Biochemist: Which surface does this 77-residue minibinder cover on its target, a glutaredoxin family protein from Actinomycetota?

The target is: MSELIFVTTDNCELCKKAENKIKFLKPFYQIREVDVQEDHKEFLLRVPVLIKNNKVIEEGIFSRLRVLINLFF

The starting binder is: GPPLPSFDEFARIARKGALSERAIEILYKIGLKEPDALRTLHRRIEAKADNPAFRRFLGSPTMLRILENREAADAAD

Folding the sequences together gives this model.
Amino acid sequence: MSELIFVTTDNCELCKKAENKIKFLKPFYQIREVDVQEDHKEFLLRVPVLIKNNKVIEEGIFSRLRVLINLFF
Amino acid sequence: GPPLPSFDEFARIARKGALSERAIEILYKIGLKEPDALRTLHRRIEAKADNPAFRRFLGSPTMLRILENREAADAAD
Repeated sequence: MSELIFVTTDNCELCKKAENKIKFLKPFYQIREVDVQEDHKEFLLRVPVLIKNNKVIEEGIFSRLRVLINLFF
Repeated sequence: GPPLPSFDEFARIARKGALSERAIEILYKIGLKEPDALRTLHRRIEAKADNPAFRRFLGSPTMLRILENREAADAAD
């Protein structure tokens, strides 16, 4: 099963919205949530960030359709 | 910008990519809410529609289940 890394932080409205946008993927992917202040600090000013195979799939304001496109099309 | 593809235009290309009729309906309905993403999707399917591995994945039950789960998540929001 493929893994996605979701880089997030506390008290972040965009991060809450982004998590909601990617939750449809949970049956198909292992989604590992990582606190940007504890790991992946290169993304401190860019959260939320979704990563697959060391490539950024989506960041900032998430779109479910763009996530689909970037993962599968 | 260029006009959005009609359902018929989108469906014709998506069928070449082996997407099922249900998958096509879900994708187009989602895409009407995000016009730029729909144009990108249409273009990417068109570019890869002749690729057998692409067609095999897009026509798979797994792709349809992903799209159905996406549709369900939209309805809950």

Structural biologist: A largely hydrophobic patch formed by target F24, F28, L65, L68, I69, F72 and F73, alongside polar N20, S63 and R64. All structures and binding changes here are computed, not measured.

Biochemist: The first step changes R to W at position 44 of the binder, where arginine lies against target I69 and F73. What happens?

Structural biologist: It is predicted to impair binding severely. No reliable pose emerges; perhaps the rigid indole cannot fit where the flexible arginine does.

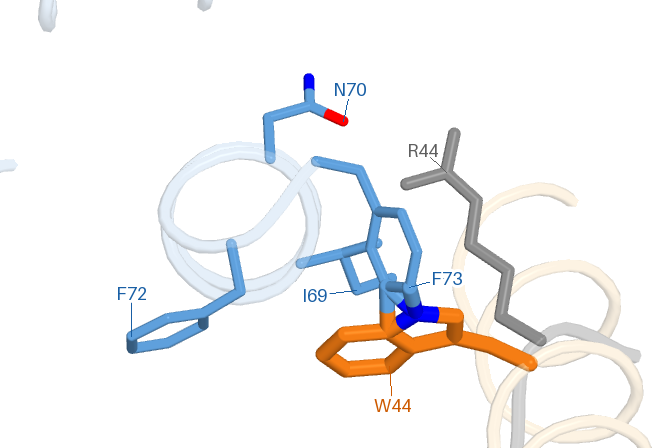
R to W at position 44 near target I69 and F73, with the old side chain gray, the new orange and target residues blue. Here and below, any dashes link polar atoms that lie close in one sampled model; the text follows the consensus of the predictions, so the two can differ.

Biochemist: What about R to E at position 44 with R to W at position 70? Binder R70 touches target F24, L68 and the similarly charged R64.

Structural biologist: Predicted binding is reduced. W70 adds target L65, but E44 loses I69, and binder L67 leaves L68. Lost packing may be responsible, through either edit.

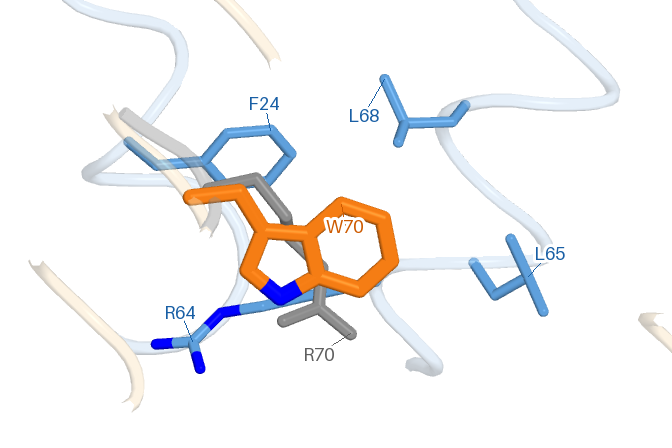
R to W at position 70, with target F24, R64, L65 and L68.

Biochemist: And A to G at position 37 with N to Y at position 69? The alanine touches target L65; the asparagine meets F28 and hydrogen-bonds to the F24 backbone.

Structural biologist: That is computed to be strongly unfavorable, leaving the binder's placement uncertain. Glycine may weaken its helix, and tyrosine may forfeit the hydrogen bond.

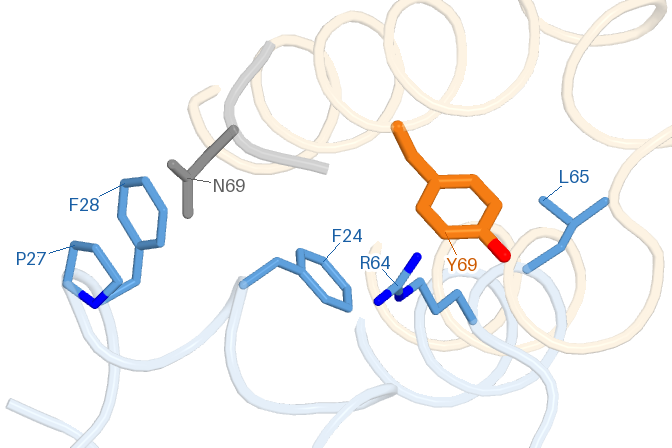
N to Y at position 69, overlaid on the earlier pose near target F24 and F28.

Biochemist: Binder F57 rests on target F72. How does F to M at position 57 fare?

Structural biologist: It is predicted to improve binding and becomes the current lead. Methionine still meets F72, possibly settling against it more easily than a rigid ring.

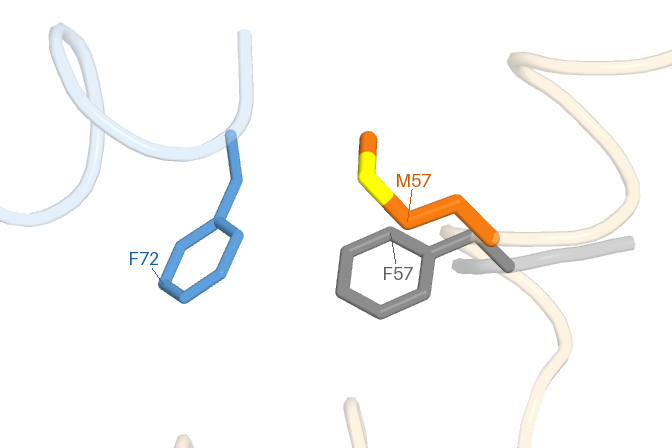
F to M at position 57, beside target F72.

Biochemist: What of I to A at position 66, where isoleucine contacts target F24, F28 and F72?

Structural biologist: It is expected to hurt badly. Alanine loses F24, and binder N69 loses its hydrogen bond and F28 contact. Despite new contacts elsewhere, a methyl group probably underfills this aromatic cluster.

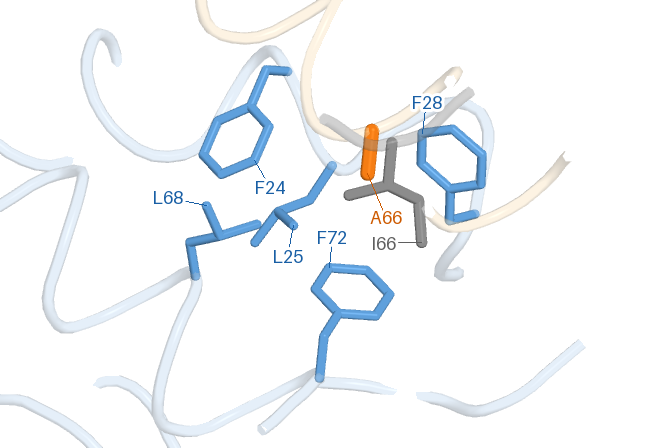
I to A at position 66, among target F24, F28 and F72.

Biochemist: Binder R65 leans on target F28. Suppose it changes, R to W at position 65?

Structural biologist: Predicted binding is reduced. Tryptophan touches F28 too, so the contacts don't explain the loss.

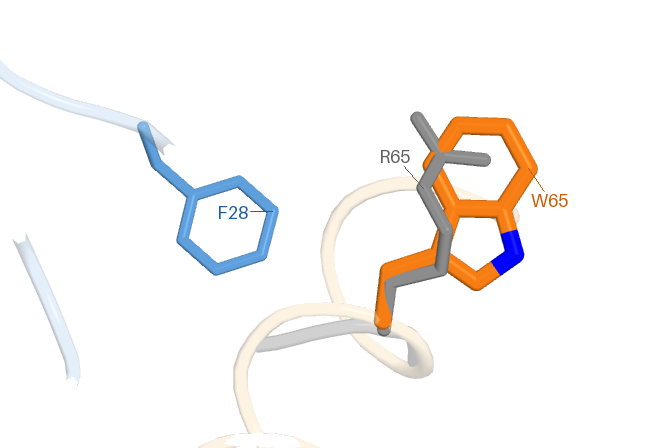
R to W at position 65, beside target F28.

Biochemist: And L to M at position 58, which sits against target F73?

Structural biologist: Predicted binding is essentially unchanged, although methionine also reaches F72. The current lead keeps leucine.

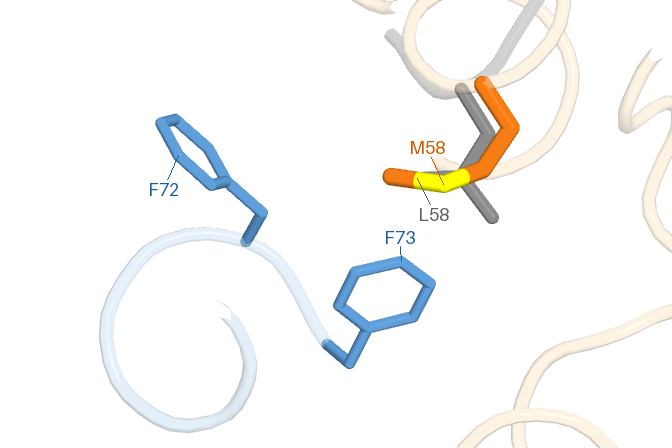
L to M at position 58, with target F72 and F73.

Biochemist: Take A to L at position 37 with M to I at position 57. The old residues touch target L65 and F72, respectively.

Structural biologist: The pair is computed to be favorable, and both edits enter the current lead. L37 spans target L65, R66 and I69, while I57 only grazes F72. Leucine's broader coverage plausibly supplies the gain, though neither edit is isolated.

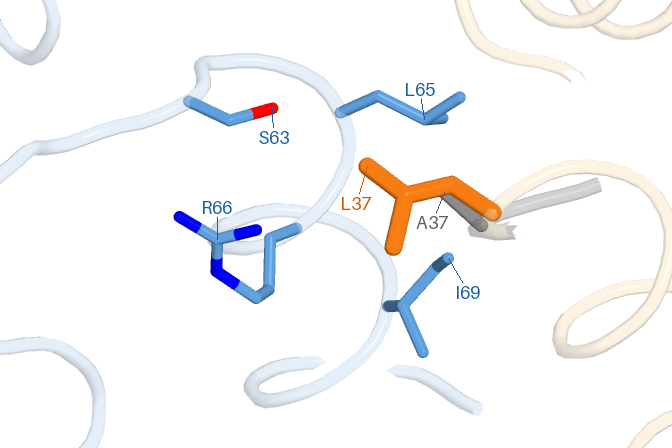
A to L at position 37, with target L65, R66 and I69.

Biochemist: How about E to D at position 34 with I to L at position 45? The glutamate hydrogen-bonds to target S63 and touches L65; the isoleucine meets F73.

Structural biologist: Together they are predicted to impair binding greatly, and no dependable pose remains. Even conservative edits alter geometry: aspartate may fall short of S63, or leucine's branching may suit F73 poorly.

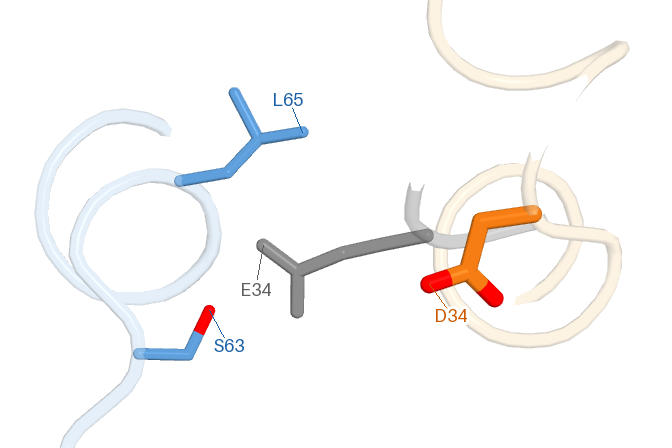
E to D at position 34, near target S63 and L65.

Biochemist: Then R to S at position 65 with D to E at position 77? The arginine contacts target F28, and the aspartate forms a salt bridge with R64.

Structural biologist: Predicted binding stays about level, so neither is kept. Serine still touches F28, and glutamate bridges both K21 and R64 on the target. An extra ion pair at the binder's tip may be worth little.

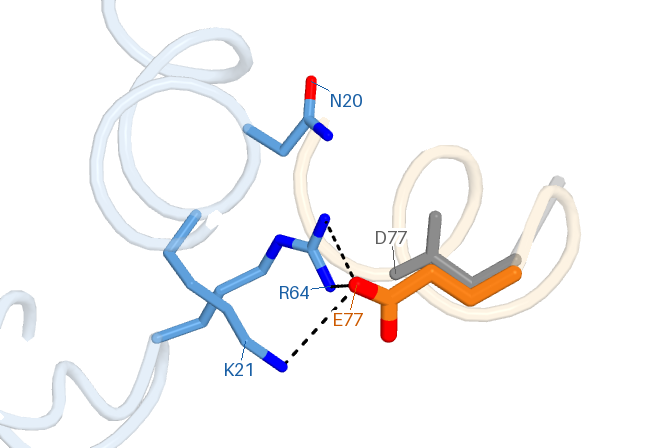
D to E at position 77, near target N20, K21 and R64.

Biochemist: Binder M63 lies against target F72. What does M to N at position 63 do?

Structural biologist: Predicted binding is sharply reduced. The binder shifts, N63 meets target F24 instead, and binder L58 and R65 lose their aromatic partners. A short polar amide probably cannot replace methionine's hydrophobic packing.

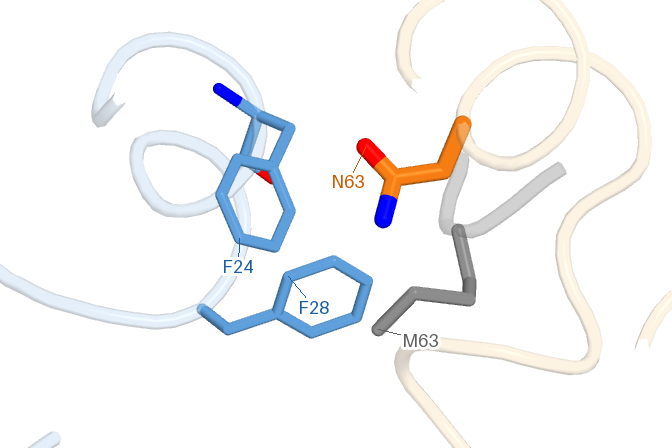
M to N at position 63 near target F24 and F28, with the old binder overlaid on the new pose.

Biochemist: Consider G to Y at position 31 with I to F at position 45. The glycine just brushes target L65, while the isoleucine contacts F73.

Structural biologist: They are expected to hurt substantially. There is no trustworthy pose to inspect, but either ring could crowd the interface or the binder's own helices.

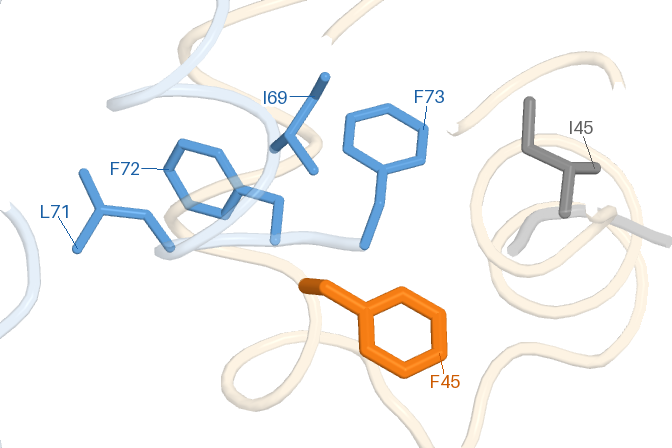
I to F at position 45, overlaid on the earlier pose near target F72 and F73.

Biochemist: And R to H at position 44 with D to W at position 74? The arginine covers target I69 and F73; the aspartate pairs with R64.

Structural biologist: This step is computed to be highly unfavorable, with no convincing placement. Histidine may lack arginine's reach, and tryptophan cannot make the salt bridge, but their effects can't be separated.

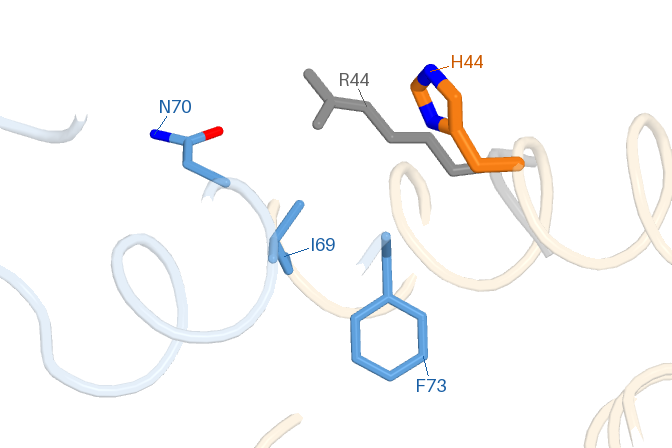
R to H at position 44, overlaid on the earlier pose near target I69 and F73.

Biochemist: What about L to F at position 58, again beside target F73?

Structural biologist: It is computed to be roughly neutral, and leucine stays. F58 retains F73, which gains binder K48 and M63 as neighbors but loses F54, perhaps an even trade.

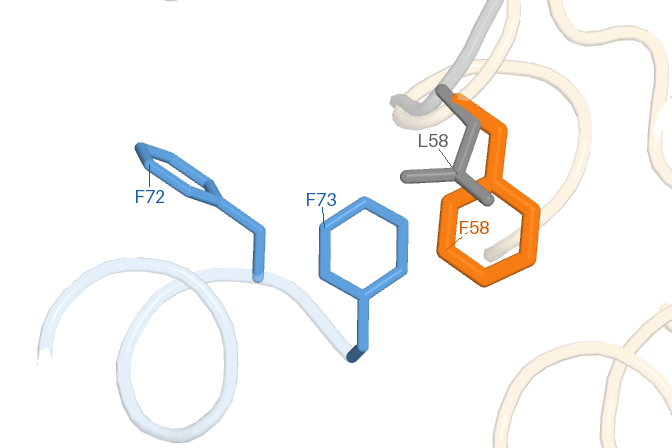
L to F at position 58, with target F72 and F73.

Biochemist: Binder R70 lies across target F24, R64 and L68. What follows from R to M at position 70?

Structural biologist: Predicted binding is greatly improved, making this the current lead. Methionine keeps those partners and adds target L65. Binder T62, A73 and D77 gain contacts with F28, R64 and K21, respectively, while D74 loses its salt bridge. A flexible, uncharged chain likely suits this hydrophobic site beside a positive residue.

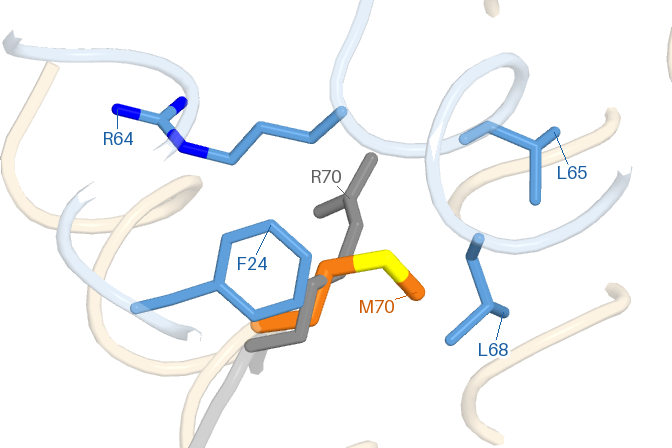
R to M at position 70, with target F24, R64, L65 and L68.

Biochemist: How about E to R at position 46 with L to V at position 58? The glutamate has no consistent target contact; the leucine touches F73.

Structural biologist: Predicted binding hardly changes, and neither is carried forward. R46 finds no stable partner, while valine keeps target F73 and binder L19 joins it, possibly offsetting the smaller side chain.

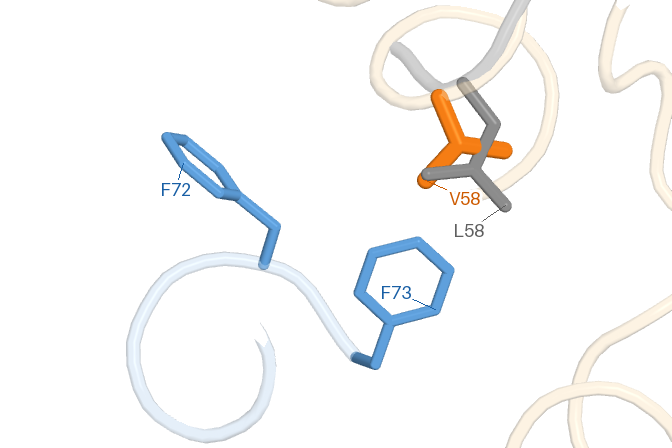
L to V at position 58, with target F72 and F73.

Biochemist: And L to A at position 37 with L to Y at position 41? The former leucine covers target L65, R66 and I69, the latter I69 and F73.

Structural biologist: They are predicted to impair binding heavily, leaving the pose unresolved. Earlier designs dock in the predictions with A37, so crowding by tyrosine seems the likelier cause, though losing L37 may contribute.

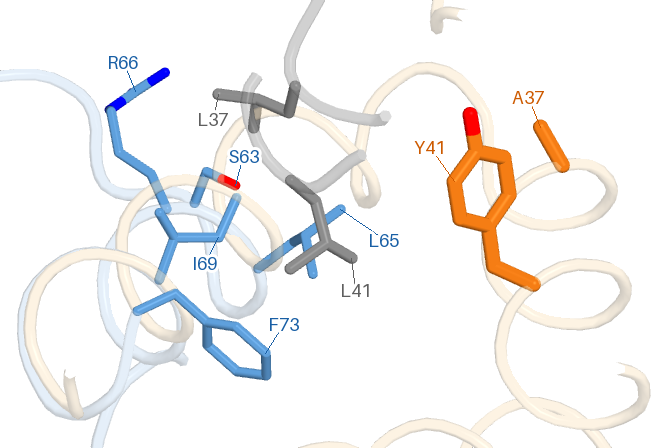
L to A at position 37 and L to Y at position 41, overlaid on the earlier pose near target L65, I69 and F73.

Biochemist: Which design ranks highest overall?

Structural biologist: The one with L37, I57 and M70, whose predicted binding is far better than the starting design's, with a confidently modelled interface.

Its sequence is: GPPLPSFDEFARIARKGALSERAIEILYKIGLKEPDLLRTLHRRIEAKADNPAFRRILGSPTMLRILENMEAADAAD

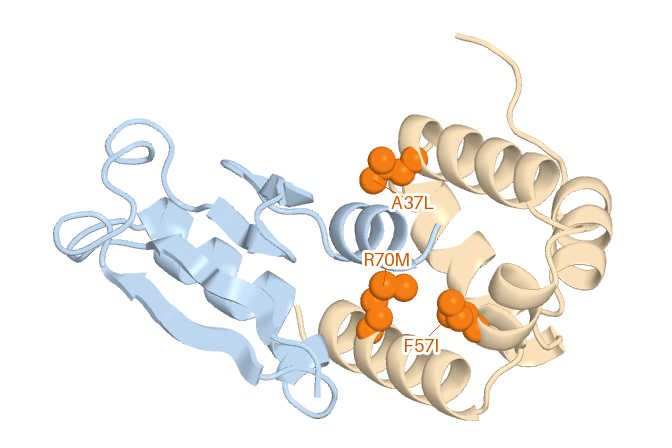
The final complex, with the target pale blue, the binder pale orange and side chains that differ from the start as orange spheres.

Biochemist: So what does this target want from a binder?

Structural biologist: The predictions favor nonaromatic hydrophobic side chains at the main contacts: binder I66 and M63 against the target's phenylalanines, M70 between target F24 and L68, and probably L37 over target L65 and I69. They support retaining binder L41, R44 and I45 around target F73, and the hydrogen bonds from E34 and N69, although much of that evidence comes from paired edits. Binder position 58 tolerates several hydrophobic shapes, and either acidic residue at 77 can pair with target R64.

They disfavor alanine at binder position 66, a short polar residue at 63, arginine at 70 and tryptophan at 44 or 65. Although the target surface is rich in aromatic rings, no variant that adds one to the binder is predicted to improve binding.